Target, an N-acetyltransferase domain-containing protein from Enterococcus: MKEHLMEVQVICYQKQVIGIVEAHEINYSLRSAYLSYWLDRNFQQKGIMSKAISDFLTYLYSSRSLKHFFLVINCQNTRSIRLAQKLGFHLEGYASEFQFEAQFLPDCYFFHLNYQP

Starting antibody Fv: VH: EVQLQESGPSLVKPSQTLSLTCSVTGDSILLGFSSWIRKFPGNKLEYMGYITFGGRTRYHPSLKSRISITRDTSKNQYYLQLNSVTTEDTATYYCARSGLAYWGQGTSVTVSS VL: DIVLTQSPATLSVTPGDSVSLSCRASQSVINLLHWYQQKSHESPRLLIKYASQLESGIPSRFSGSGSGTDFTLSINSVETEDFGMYFCQQQFSFPPTFGGGTKLEIK

Predicted complex (target, then binder):
Amino acid sequence: MKEHLMEVQVICYQKQVIGIVEAHEINYSLRSAYLSYWLDRNFQQKGIMSKAISDFLTYLYSSRSLKHFFLVINCQNTRSIRLAQKLGFHLEGYASEFQFEAQFLPDCYFFHLNYQP
Amino acid sequence: EVQLQESGPSLVKPSQTLSLTCSVTGDSILLGFSSWIRKFPGNKLEYMGYITFGGRTRYHPSLKSRISITRDTSKNQYYLQLNSVTTEDTATYYCARSGLAYWGQGTSVTVSS
Amino acid sequence: DIVLTQSPATLSVTPGDSVSLSCRASQSVINLLHWYQQKSHESPRLLIKYASQLESGIPSRFSGSGSGTDFTLSINSVETEDFGMYFCQQQFSFPPTFGGGTKLEIK
Repeated sequence: MKEHLMEVQVICYQKQVIGIVEAHEINYSLRSAYLSYWLDRNFQQKGIMSKAISDFLTYLYSSRSLKHFFLVINCQNTRSIRLAQKLGFHLEGYASEFQFEAQFLPDCYFFHLNYQP
Repeated sequence: EVQLQESGPSLVKPSQTLSLTCSVTGDSILLGFSSWIRKFPGNKLEYMGYITFGGRTRYHPSLKSRISITRDTSKNQYYLQLNSVTTEDTATYYCARSGLAYWGQGTSVTVSS
Repeated sequence: DIVLTQSPATLSVTPGDSVSLSCRASQSVINLLHWYQQKSHESPRLLIKYASQLESGIPSRFSGSGSGTDFTLSINSVETEDFGMYFCQQQFSFPPTFGGGTKLEIK
């Protein structure tokens, strides 16, 4: 039985929201979730998102008993690919390996983290 | 802890079908991709294909006409079926998961008359 | 298919020596290149992912470098348990492919 829950945290700088991290498609039975995130381009390349996701993973593990995290990243999104690598995600497949319907879909990488605190 | 174990026959006759099972414990096969790899005599490794958590498959082009990878999510197992084998299919067969970070111990298969 | 060429095929060393193993790709794989160790009668063990990132639980004497087409695995001060086969593997495009291996053996 699938549970539909979402967790969202905002990233602030000087009282201004500059980004978000979220977990979606949470499956408490499998202890899994998909992650997505956004950071204002003026705040990128400062380690902010890496730290934010690390803290979020700690929270999801400790407070929500989640352990398995997925990232689906467009193959051309080099910044996000590097972030997934830095955070210890394993690449499971290439973009050409994902055909999600009879419709034309963008190419993506599928990353998986089995979180170890 | 994640563990994978291959099982199946060690001897198969030419033209028959090779059938192998990978039993997975400590992890659900619904949590990513499930792969088969083989190592030939002479230490050549070949990635054979995978089945995704959603049941979609992708196969090495050279095997596409005779390979099938399937799964049983209730048993947490996935399977390799290789049809019409020849002596050139003699190899050690491995199952692997998590971007090939976890491997089974391997099972040696000889194709011989 | 992307061809990975490993050299040398065999490397004979004394424990305590430092060594480098080469892997060259037929086209750029960016940093989607991984290194495995395989000892006799064992399964492959992931050592280095993404060209240079040490896998959890792997001793720090192992390191990786390179990007694009030229990659190196380095072992500082080889230990007796390090002897065996070493494979590189690319994950840039399907099918993933492996190099032919380098055998690290005692001199």

The site centred on target strand residues H90 to Y94, with nearby strands contributing H68, F70 and Y109 to H112, a helix Q85, and a loop L30. Binder residues are marked HC (heavy chain) or LC (light chain) and numbered sequentially along each chain. All structures and binding effects here were computed, not measured. Each design was compared with the working design, initially the starting Fv, and its changes were kept only where stated.

The predicted consequence of HC R58K, HC A101Q and LC L32A was weakened binding. Alanine gave up the leucine's packing against target L91 and Y109, and HC K58 lost target E97, while HC Q101 still met target H90. Lost packing was a possible cause, though no change was isolated.

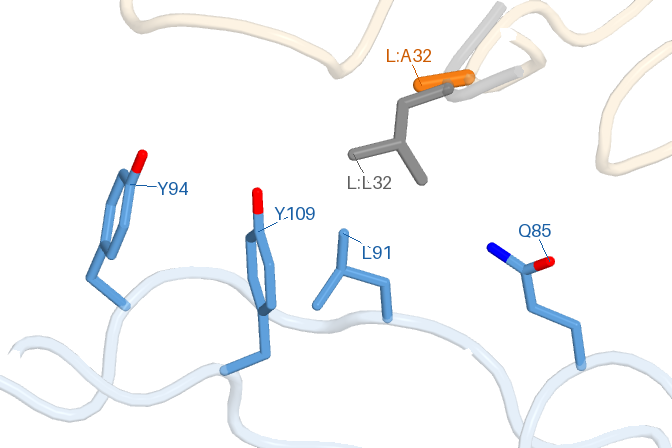
LC L32A, with the old side chain gray, the new one orange, and target Q85, L91, Y94 and Y109 blue. Only one of the repeated predictions is pictured each time, with dashes for its possible hydrogen bonds; the text goes by what most predictions agree on, which may be fewer bonds.

With HC F33P, LC L32R and LC Q53M, predicted binding went down sharply. No reliable pose emerged, so the new contacts were unknown. HC F33 had made a backbone hydrogen bond to target E92 and lain against E92, G93, F98 and F110, a role that may not have suited proline, which lacks both an aromatic ring and a backbone NH.

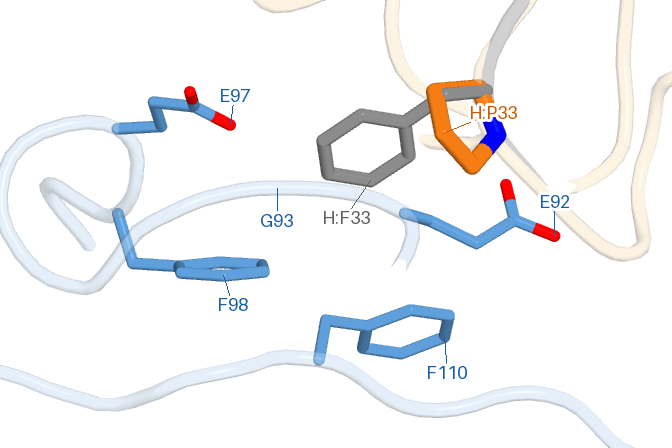
HC F33P laid onto the earlier design's pose, near target E92, G93, F98 and F110.

The model output for HC L30V was essentially unaltered binding. Valine rested against target L30 as leucine had, suggesting that a smaller hydrophobic residue sufficed at this loop.

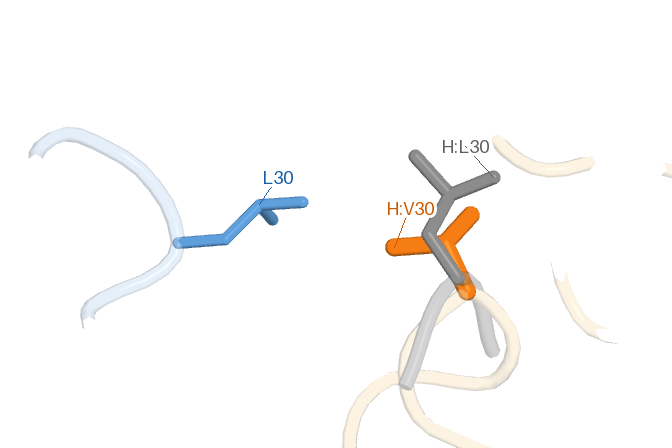
HC L30V beside target L30.

In the presence of HC L31N, modelled binding appeared unaffected. Asparagine kept the packing against target H68 and F70 and the backbone bond to H112, and traded packing against target L30 for a hydrogen bond to its backbone. New bonds from HC D27 to target H68 and HC Y102 to target Q116 brought no evident net gain.

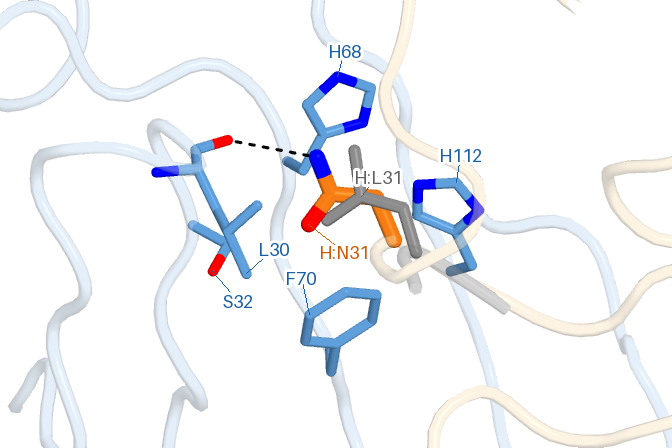
HC L31N among target L30, H68, F70 and H112.

After HC F33Y, the interface was predicted to be more stable, and this became the working design. Tyrosine kept the backbone bond to target E92 and the packing against E92, G93 and F110, and added a hydrogen bond to the backbone of target Y94. HC Y50 also gained packing against that residue. The added hydroxyl plausibly anchored the ring to the strand, outweighing lost contacts with target F98, F70 and H90.

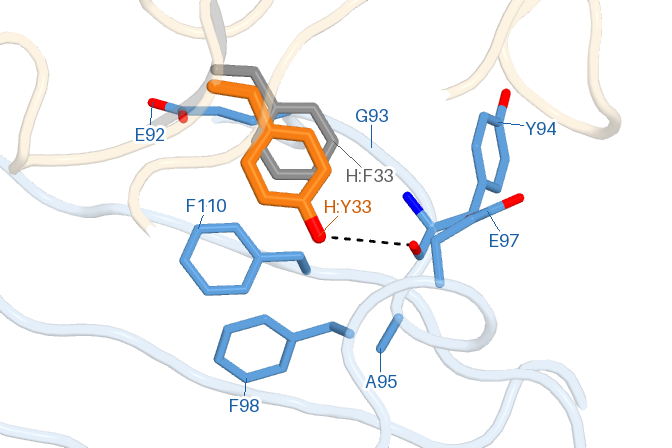
HC F33Y with target E92, G93, Y94, F98 and F110.

For HC F53N, HC T57A and HC S98G, the predicted call was enhanced binding, and all three entered the working design. Asparagine stayed against target F110 and added a hydrogen bond to target Y34 that a phenyl ring could not offer. HC 57 still had no lasting contact, HC 98 still only grazed target H90 and E92, and LC P96 gained packing against target Y94. The new bond was a plausible contributor, but was never tested alone.

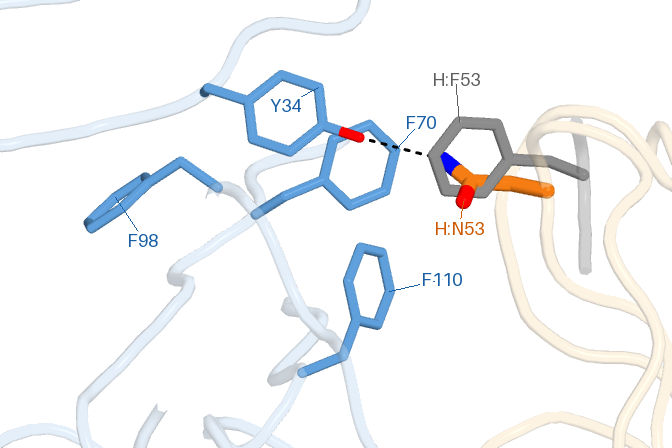
HC F53N with target Y34, F70, F98 and F110.

The computed consequence of HC R58N, HC G99P and LC Y50H was weaker binding. Histidine still met target Q85 but lost the tyrosine's packing against L91 and F111 and its bonds to the F89 and L91 backbone. Bonds to target Y34 and H90 also disappeared, and HC N58 made no lasting contact. New packing by HC P99 along target H90 to E92 apparently did not compensate.

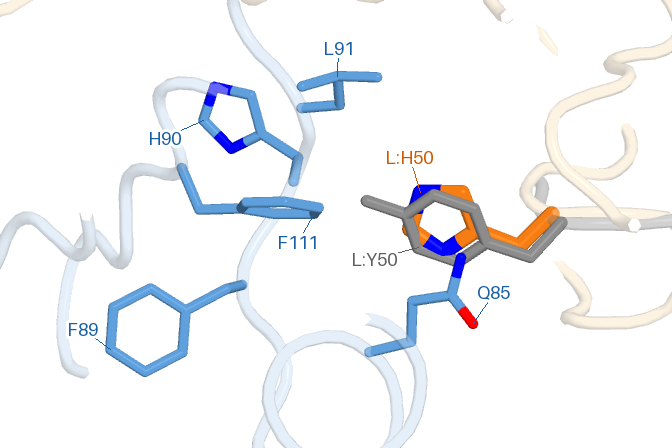
LC Y50H with target Q85, F89, L91 and F111.

With HC N53G, HC A101P and LC F94L, expected binding fell steeply. Glycine, having no side chain, lost target Y34 and F110, and HC L31 lost its backbone bond to target H112. These losses may have dominated, since HC 101 still skimmed target H90, while LC L94 kept its packing against target Y94 and added a backbone bond to target F104.

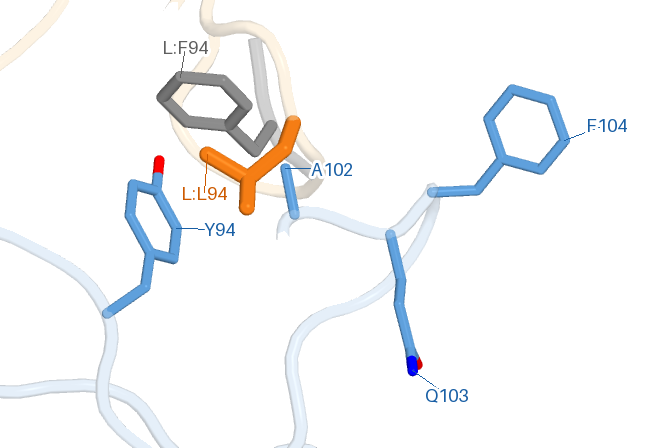
LC F94L near target Y94 and F104.

For LC S93A, the model returned about the same binding. The serine's backbone bond to target Y94 gave way to a faint contact, suggesting that this bond was dispensable.

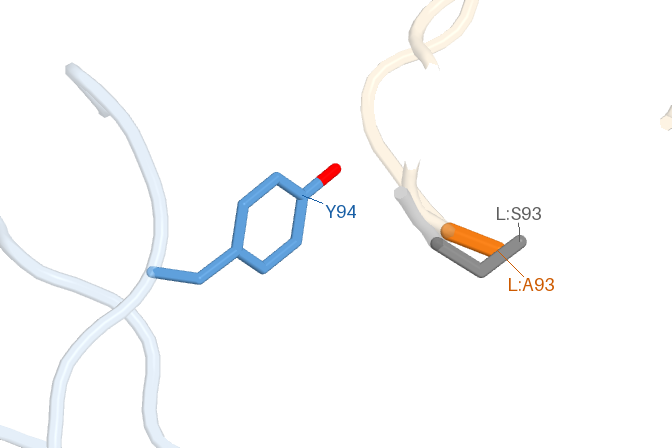
LC S93A beside target Y94.

In the presence of HC Y33P, LC Q91R and LC F94Y, computed binding appeared diminished. Proline still lay against target E92 and F110 but made neither of the tyrosine's hydrogen bonds. Arginine lost the glutamine's bond and packing with target L91, whereas LC Y94 stayed against target Y94. Other bonds to target H112, Y94 and Q85 also went, pointing to a broadly loosened interface.

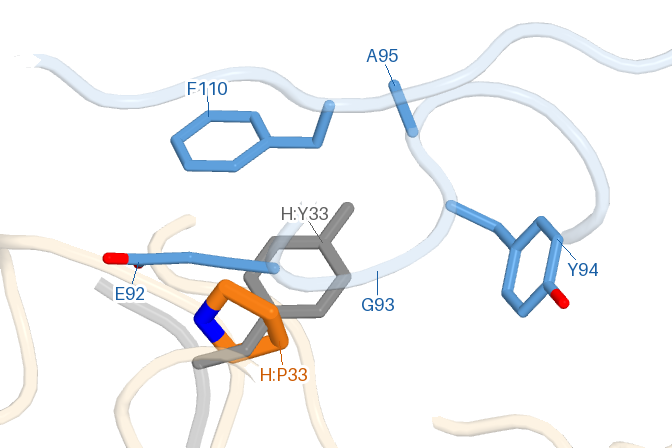
HC Y33P with target E92, G93, Y94 and F110.

After HC L31M, HC G99Y and HC A101G, the modelled interface was less stable. Methionine kept the leucine's contacts and added target S32, HC Y99 engaged target H90 and E92, and HC G101 lost a marginal contact. LC K49 replaced LC E55 in bonding to target H90. These contacts did not explain the decline.

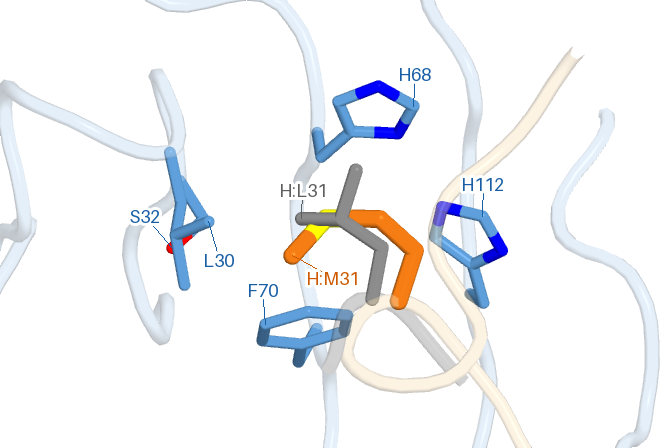
HC L31M among target L30, S32, H68 and H112.

For HC G98N, LC L32V and LC K49R, the predicted call was little effect on binding. HC N98 gained hydrogen bonds to target H90 and E92, and LC R49 bonded to target H90 as LC E55 let go. The shorter valine only brushed target L91 and Y109. Gains and losses may have cancelled, or each may have been small.

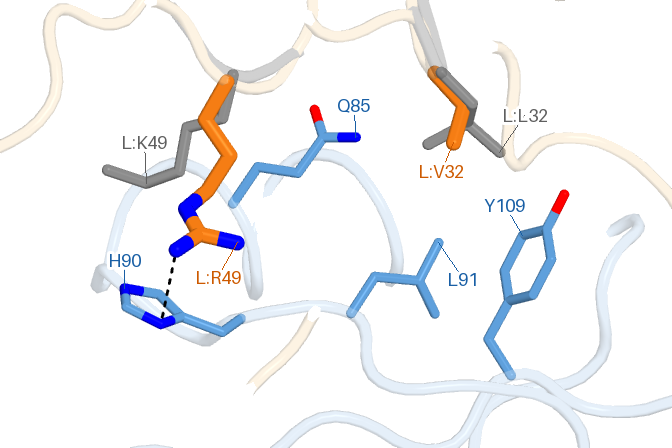
LC L32V and LC K49R with target Q85, H90, L91 and Y109.

The predicted consequence of HC G32R, LC L32P and LC Y50N was greatly weakened binding. Asparagine held only target Q85, giving up the tyrosine's reach to F89, L91 and F111, and proline lost target Y109. The HC L31 bond to target H112 and the HC N53 bond to target Y34 also broke. HC R32 gained a salt bridge to target E92 and a bond to H112, apparently too little to offset this.

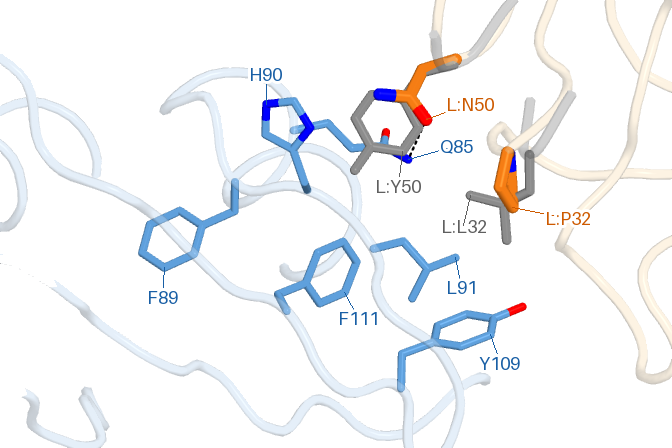
LC Y50N and LC L32P with target Q85, F89, L91, Y109 and F111.

With HC Y33S, HC R56P and LC E55D, computed binding dropped markedly. Serine bonded to target E92 and touched F98, but lost the ring's packing and the bond to target Y94. The shorter aspartate no longer reached target H90, and HC P56 only grazed target E97. HC N53 lost target Y34 and F110, and LC Y50 its packing against target L91, so the disruption seemed to span both chains.

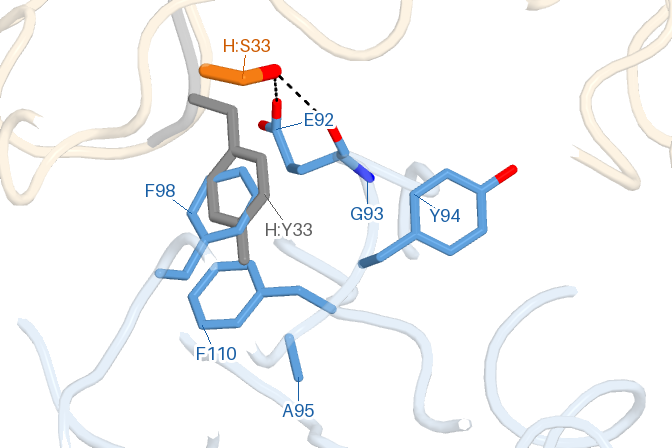
HC Y33S with target E92, Y94, F98 and F110.

The model output for LC L32V alone was largely unaltered binding. Close packing against target L91 and Y109 faded, as did that of LC P96 against target Y94. This suggested that the leucine's packing was dispensable, and cast doubt on its loss as the cause of the decline in the design carrying LC L32A.

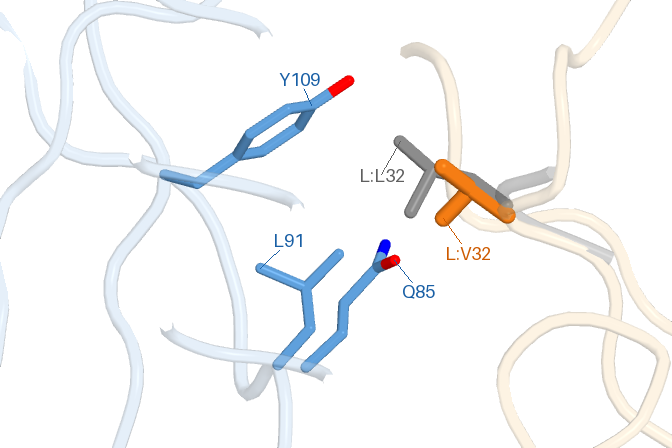
LC L32V near target Q85, L91 and Y109.

In the presence of HC D27Y, HC Y50F and HC N53W, predicted binding appeared severely diminished. Without a hydroxyl, HC F50 lost the bond to the backbone of target Y94. Tryptophan, perhaps too bulky to settle in, only skimmed target Y34 and F110. HC Y27 gained packing against target H68 and HC L31 against target F70, but the backbone bond to target H112 was lost.

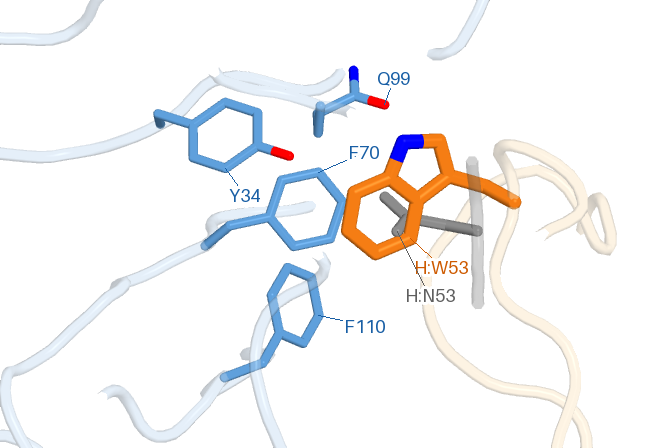
HC N53W with target Y34, F70, Q99 and F110.

After HC L30W, the interface was predicted to be about as stable as before. Tryptophan leaned on target L30 just as leucine and valine had, so size seemed to matter little here.

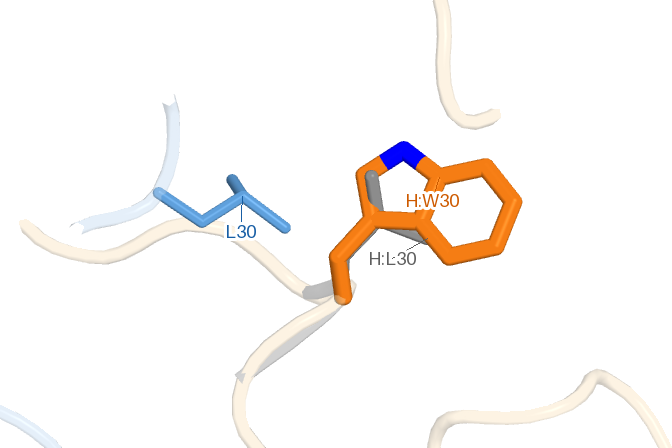
HC L30W beside target L30.

For HC R58T, the predicted call was no real difference in binding. Arginine had only brushed target Y94 and D107, so there was probably little to lose when threonine made no lasting contact.

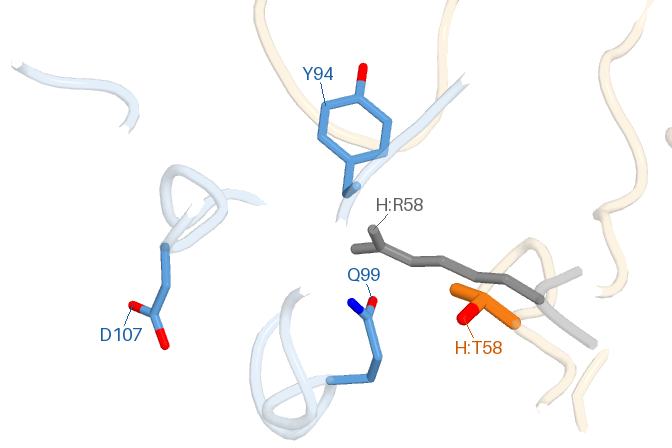
HC R58T near target Y94, Q99 and D107.

The best design carried HC F33Y, HC F53N, HC T57A and HC S98G. It was predicted to bind far better than the starting Fv, with a confidently modelled interface.

Final sequence: VH: EVQLQESGPSLVKPSQTLSLTCSVTGDSILLGYSSWIRKFPGNKLEYMGYITNGGRARYHPSLKSRISITRDTSKNQYYLQLNSVTTEDTATYYCARGGLAYWGQGTSVTVSS VL: DIVLTQSPATLSVTPGDSVSLSCRASQSVINLLHWYQQKSHESPRLLIKYASQLESGIPSRFSGSGSGTDFTLSINSVETEDFGMYFCQQQFSFPPTFGGGTKLEIK

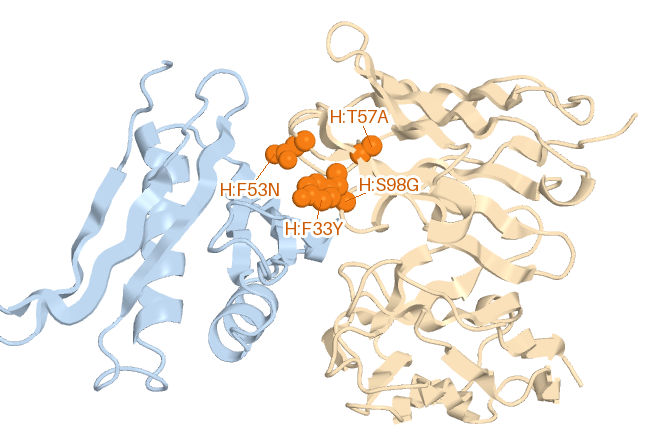
The whole final complex, with the target pale blue, the binder pale orange, and side chains that differ from the start as orange spheres.

The predictions favored tyrosines that both packed against the target's F89 to Y94 stretch and hydrogen-bonded to its backbone. HC Y33 had the clearest support, as the only gain from a single change. HC Y50 and LC Y50 played similar roles, though they were replaced only in combination. Around them, the favored design placed a small polar amide at HC 53 by target Y34 and F110, a glutamine at LC 91 against target L91, and the backbone of HC 31 against target H112. Every design that lost the bond to target Y34 or that backbone bond to H112 was predicted to bind less well.

The predictions tolerated small or large hydrophobic residues at HC 30, asparagine at HC 31, threonine at HC 58, valine at LC 32 and alanine at LC 93. They disfavored designs with proline or serine at HC 33, histidine or asparagine at LC 50, phenylalanine at HC 50, or glycine or tryptophan at HC 53, always alongside other changes. Where the central tyrosines were given up, added contacts elsewhere did not restore predicted binding.